The target was a Rieske domain-containing protein from Pseudomonadota.

Target sequence: MTDWTRVADEGDVTEGEPFPTEIDGVEIALYRMEGDILAMGDICTHEHVRLSTGWFEDGRIECPLHQSCFEVRTGKCVPGGPAWQDVPVYAVKIKDGEIYVKASS

Starting minibinder sequence: QLSSNYPPHVARRARKKAERLTEDLLGQGMSFAEARAHAEEMIGRVTDPDEKFFYELLLLSVERAERAQ

Here is the predicted structure of the unmutated complex.
């Protein structure tokens, strides 16, 4: 494995439910969206809270503290909330029913 | 008011999310009073019943953490 870390079984990540995980202390959340599995940093860039405790709707995760929103596919901060920095996204691959994430994306 | 309108597994999942958020609020330096005030503010502000239920669980989670210290 060249940089890939196994983080979950594919069946553990269900539509509409963020799945919190970590790689070497880096907090990451997984999202299932339209059949894809996506990986994004789990720490809100406005406040140090886990985005996976917030509200996932329409491809966006809303921070539960001050309602900053991020698009999970790109990590882009959605205008209108207090956050102004994007959240990192990470490469994902699925092999033999297991999810791998490359944390150094 | 907390109610039994939610299936037990949904309620359990929401309680665990509220506990994780409590850890994060306190870990970034919020006092118990500040965390309680935030939960109370959100309970009064949100209109979606699922969101209101979550913030009620957050308030209970903060109160449990305070009693446990």
């Amino acid at each position: 494995m060249t940089d890939w870390t196994r983080v979950a079984d594919e069946g553990d990540v269900t539509e509409g439910e963020p799945f919190p995980t970590e790689i070497d202390g880096v907090e990451i959340a997984l999202y299932r969206m339209e059949g894809d599995i996506l990986a994004m940093g789990d720490i809100c860039t406005h406040e140090h809270v886990r985005l996976s405790t917030g509200w996932f709707e329409d491809g966006r995760i809303e921070c539960p503290l001050h309602q900053s929103c991020f698009e999970v596919r790109t990590g882009k901060c959605v205008p209108g909330g207090p956050a102004w920095q994007d959240v990192p996204v990470y490469a994902v691959k699925i092999k033999d029913g297991e999810i791998y994430v490359k944390a150094s994306s | 008011q907390l109610s039994s309108n939610y299936p037990p597994h949904v309620a359990r999942r929401a309680r665990k999310k509220a506990e994780r958020l409590t850890e994060d609020l306190l870990g970034q330096g919020m006092s118990f009073a500040e965390a309680r005030a935030h939960a109370e503010e959100m309970i009064g502000r949100v209109t979606d019943p699922d969101e209101k239920f979550f913030y009620e669980l957050l308030l209970l989670s903060v109160e449990r953490a305070e009693r446990a210290q």

Every effect reported here rests on how a structure prediction model rated the interface, so structures and outcomes alike were computed rather than measured.

## Trial 1: E23D and L25W

The mutations E23D and L25W were made together in helix 1 of the binder, and their net effect was to reduce predicted binding. One shortened an acidic side chain and the other replaced leucine with a bulky aromatic ring. Neither design could be placed reliably on the target, so contacts offered no explanation. The starting design remained the running best.

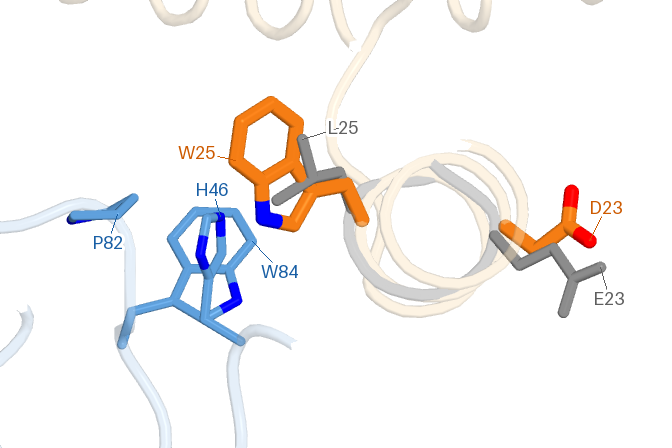
E23D and L25W near target H46, P82 and W84, with the old binder laid onto the new pose, old side chains in gray, new ones in orange and target residues in blue. Throughout, dashed lines are the polar contacts of just the one model drawn; only those that persist from model to model count as bonds in the text.

## Trial 2: M42Q and E51R

Combining M42Q in helix 2 with E51R in helix 3 was predicted to be highly favorable for binding the target. The binder now adopted a defined pose. Its R51 lay against target W55 and formed salt bridges with target E57 and E62, while its Q42 grazed target L65 and Q67. A positive charge plausibly suited these acidic strand residues better than glutamate had, although the trial did not separate the two mutations. Both were carried forward.

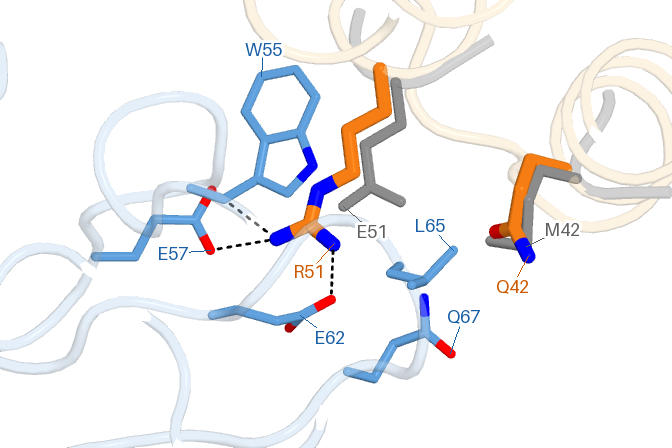
E51R and M42Q with target W55, E57, E62, L65 and Q67.

## Trial 3: K17G and D24E

Against the running best, the variant with K17G and D24E in helix 1 lost heavily on predicted affinity. Binder K17 had paired with target E17 and rested on target T53. Binder D24 had packed against target V49 and R50, engaging the latter through both a salt bridge and a hydrogen bond to its backbone. The variant had no reliable pose, and either mutation could have been responsible. Neither was kept.

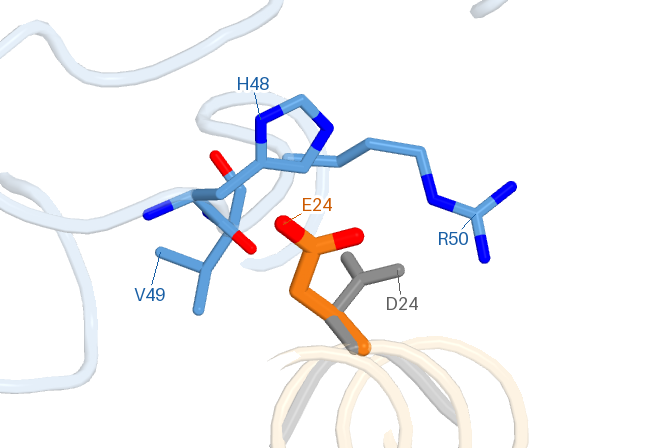
D24E with target H48, V49 and R50, the variant laid onto the earlier design's pose.

## Trial 4: D24E

On its own, D24E was predicted to be strongly detrimental relative to the running best. Even with binder K17 intact, the binder no longer settled on the target. Glutamate retained the charge but added a methylene group, which suggested that the shorter aspartate had the reach needed to meet both the backbone and the side chain of target R50. The binder kept D24.

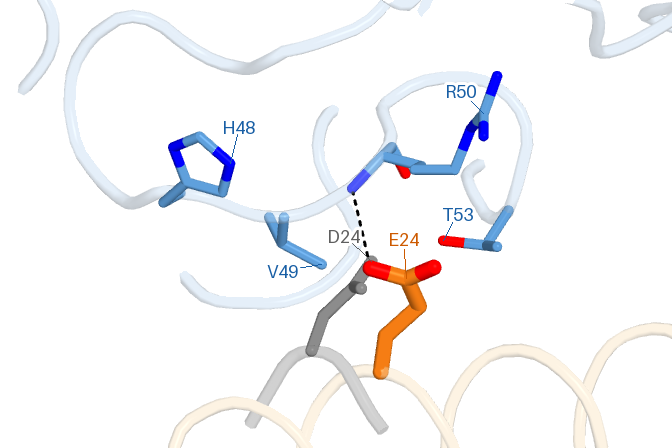
D24E with target H48, V49, R50 and T53.

## Trial 5: Y55I

For the Y55I variant, altered in helix 3, the computed affinity declined sharply. Binder Y55 had hydrogen-bonded to the backbone of target P64, whereas isoleucine, shorter and lacking a hydroxyl, made no persistent contact. The salt bridge from binder K17 to target E17 and the packing of binder R45 on target Q67 also disappeared, and binder D48 came near the like-charged target E57. The tyrosine therefore seemed to help position the whole binder, and it was retained.

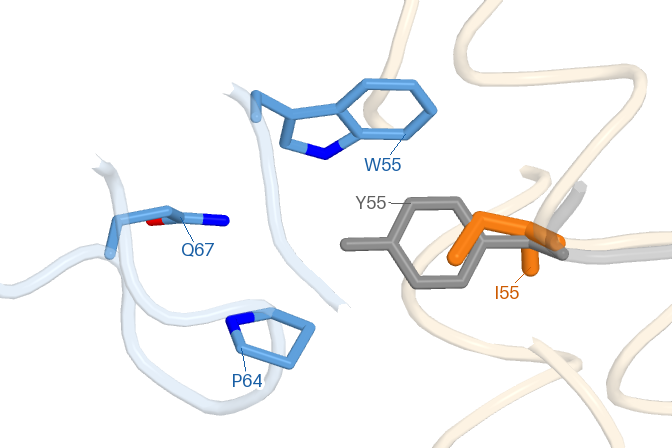
Y55I with target W55, P64 and Q67.

## Trial 6: L21V

In the L21V variant, the modelled interaction with the target was greatly weakened. From helix 1, binder L21 had reached target V49, T53 and P64, but valine reached only T53. The smaller side chain probably left this largely nonpolar patch underfilled, and a new contact between binder R20 and target T53 did not compensate. The mutation was dropped.

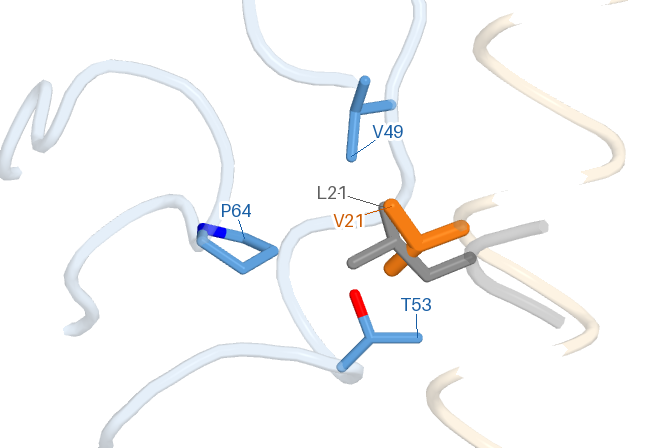
L21V with target V49, T53 and P64.

## Trial 7: K17A

The effect of K17A, in helix 1, was to reduce predicted binding substantially. Alanine could not form the salt bridge with target E17 and only brushed target T53, on which the lysine had rested. Both the charge and the long aliphatic stem of lysine may have contributed. The binder kept K17.

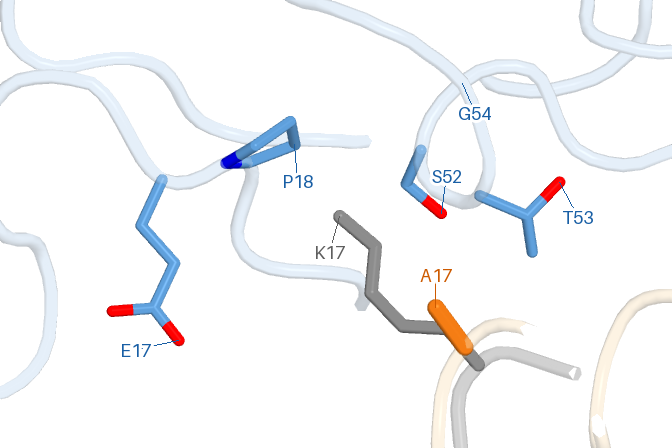
K17A with target E17, P18, S52, T53 and G54.

## Trial 8: Q28I

Q28I, also in helix 1, was computed to be favorable for binding. Glutamine had hydrogen-bonded to the backbone of target H48, and isoleucine instead packed against E47 and H48 of that loop. A close approach between the positive charges of binder R20 and target R50 also vanished. The added packing, perhaps with reduced repulsion, appeared to outweigh the lost hydrogen bond. This variant became the running best.

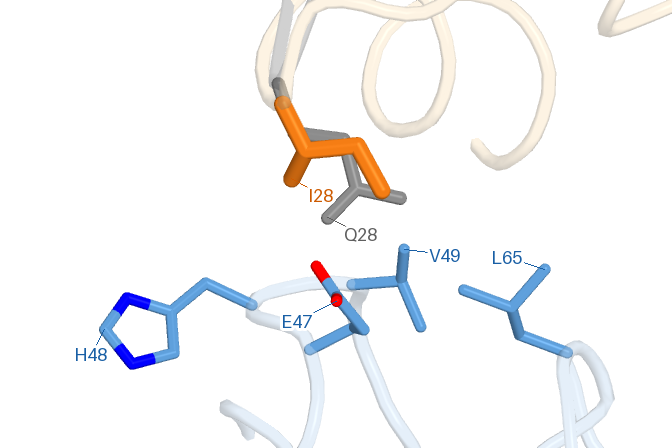
Q28I with target E47, H48, V49 and L65.

## Trial 9: Q42L

Against the running best, the Q42L variant roughly tied on predicted affinity. Like glutamine, leucine at this helix 2 position made only glancing contact with target L65 and Q67, and it also skimmed target P64. Binder Y55 gained packing and a hydrogen bond with target W55, while binder R45 lost its contact with target Q67. The amide seemed dispensable, but with no clear gain, Q42 stayed.

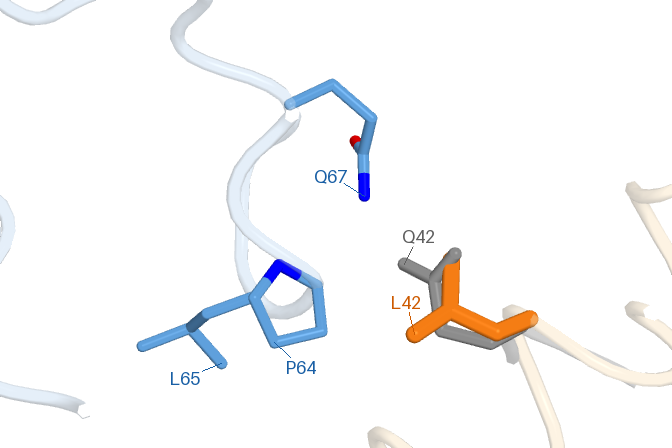
Q42L with target P64, L65 and Q67.

## Trial 10: Q42Y

Relative to the running best, Q42Y was predicted to be detrimental to binding. Tyrosine engaged the target more closely than glutamine had, hydrogen-bonding to the backbone of L65 and lying against Q67. Binder R45 lost its packing on target Q67, but that had also happened with leucine at no net cost. The contacts thus left the decline unexplained, and the mutation was not kept.

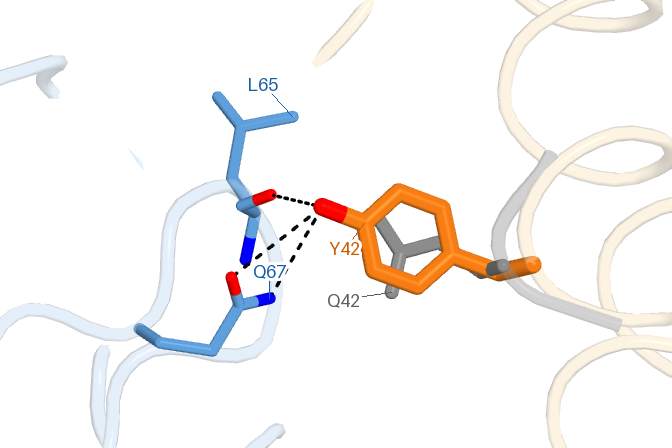
Q42Y with target L65 and Q67.

## Trial 11: D24E

D24E was tested again, now in the design carrying I28, and the predicted affinity declined steeply. The aspartate had still been seated against target V49 and R50, and with glutamate the pose again became uncertain. The apparent need for a short acidic side chain persisted despite the packing added one helical turn away. The running best was unchanged.

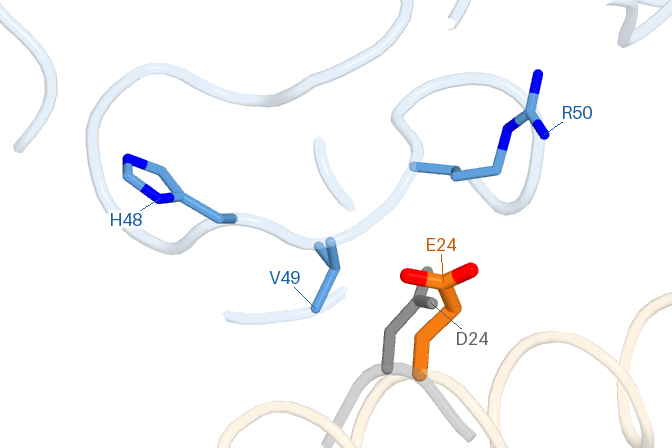
D24E with target H48, V49 and R50.

## Trial 12: F54I

In the F54I variant, altered in helix 3, the computed interaction was weakened. Both side chains touched target W55, and binder Y55 now did so too. However, binder K17 lost its salt bridge with target E17, binder L21 and L25 lost their packing on target V49 and L65 respectively, and binder D48 approached the acidic target E57. Replacing a flat ring with a branched side chain may have shifted the binder enough to loosen helix 1. F54 was retained.

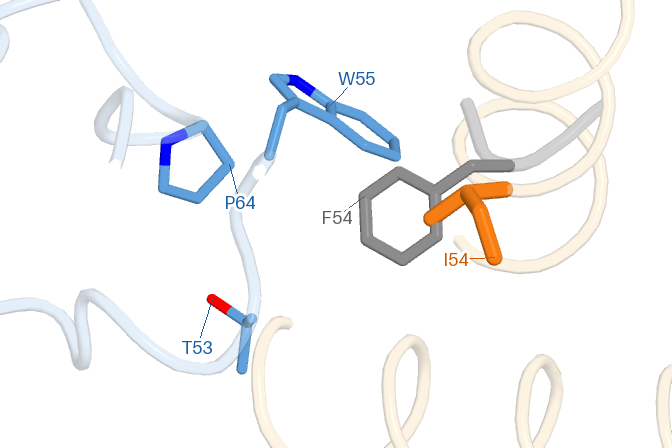
F54I with target T53, W55 and P64.

## Trial 13: R20W

R20W, in helix 1, essentially left predicted binding as it was. Tryptophan preserved the packing and the backbone hydrogen bond that arginine had made with target R50, and it also reached target P20 and T53. Binder L21 meanwhile lost contact with target T53, so gains and losses may have cancelled. The mutation was not carried forward.

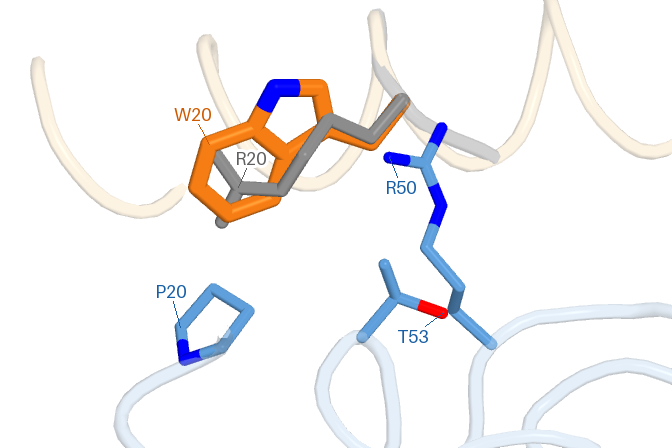
R20W with target P20, R50 and T53.

## Trial 14: L25M

L25M, in helix 1, was favorable for modelled binding. Methionine lay against target L65, as leucine had. Binder Y55 gained packing on target W55, whereas binder R20 lost its backbone hydrogen bond to target R50 and binder L21 its contact with target T53. The flexible, unbranched side chain may have fitted more easily, although the contacts gave no clear reason for the gain. This variant became the running best.

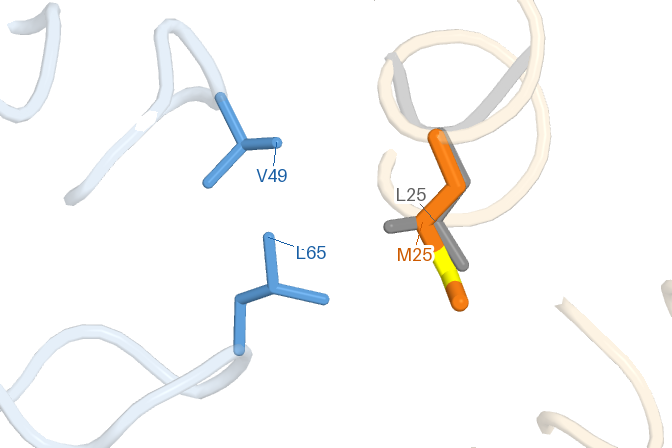
L25M with target V49 and L65.

## Trial 15: L60E

The L60E variant approximately tied with the running best on computed affinity. Neither residue at this helix 3 position made lasting contact with the target, which probably explained why a charge could replace a hydrophobic side chain. The binder kept L60.

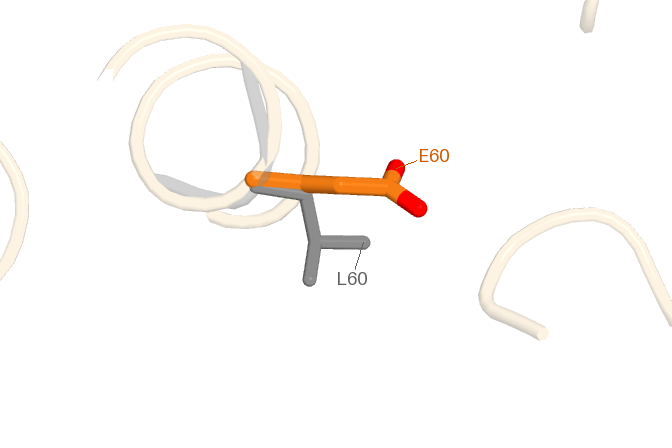
L60E, with no target residue near enough to be drawn.

## Trial 16: R51Y

R51Y, in helix 3, was predicted to be detrimental relative to the running best. Tyrosine still lay against target W55 but could not replace the arginine's salt bridges with target E57 and E62. This suggested that the site rewarded positive charge beyond packing alone. R51 was retained.

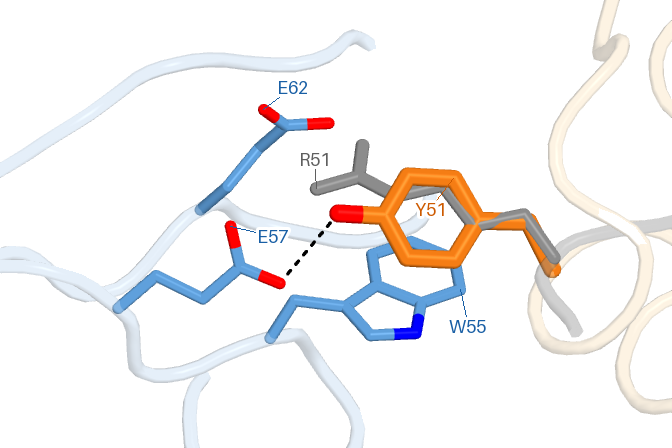
R51Y with target W55, E57 and E62.

## Overall best design and target preferences

The best design came from trial 14 and carried L25M, Q28I, M42Q and E51R. Its interface was modelled with confidence, and its predicted binding was far better than that of the starting design.

Final sequence: QLSSNYPPHVARRARKKAERLTEDMLGIGMSFAEARAHAEEQIGRVTDPDRKFFYELLLLSVERAERAQ

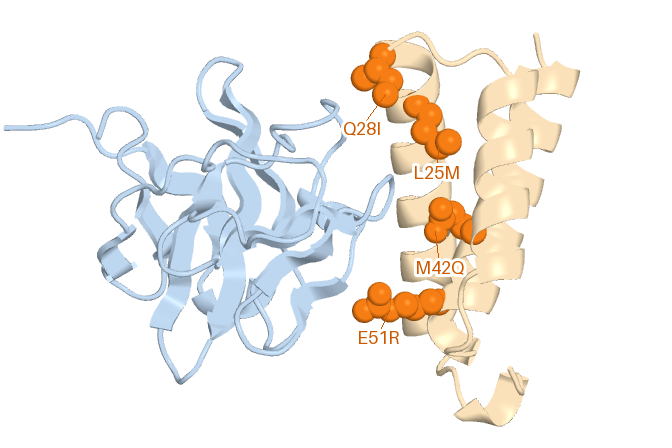
The whole final complex, with the target in pale blue, the binder in pale orange and the side chains that differ from the start as orange spheres.

Along binder helix 1, the predictions favored lysine at position 17 to pair with target E17, leucine at 21 to span target V49 and P64, and aspartate at 24 to hold target R50. Hydrophobic side chains extended this face, with methionine at 25 on target L65 and isoleucine at 28 on target E47 and H48. Binder R13 and E23 added salt bridges to target E17 and R50 respectively, although neither was varied alone.

In helix 3, the predictions favored arginine at 51 beside target E57 and E62, phenylalanine at 54 against target W55, and tyrosine at 55 to reach the backbone of target P64. From helix 2, binder H38 engaged target L65, and binder Q42 and R45 met target Q67, the glutamine through a hydrogen bond in the final model.

Tryptophan at binder position 20, leucine at 42 and glutamate at 60 were tolerated without benefit. The predictions disfavored tyrosine at 42 or 51 and isoleucine at 54. Above all, they argued against lengthening the binder's D24, shortening its K17 or L21, and replacing its Y55 with isoleucine.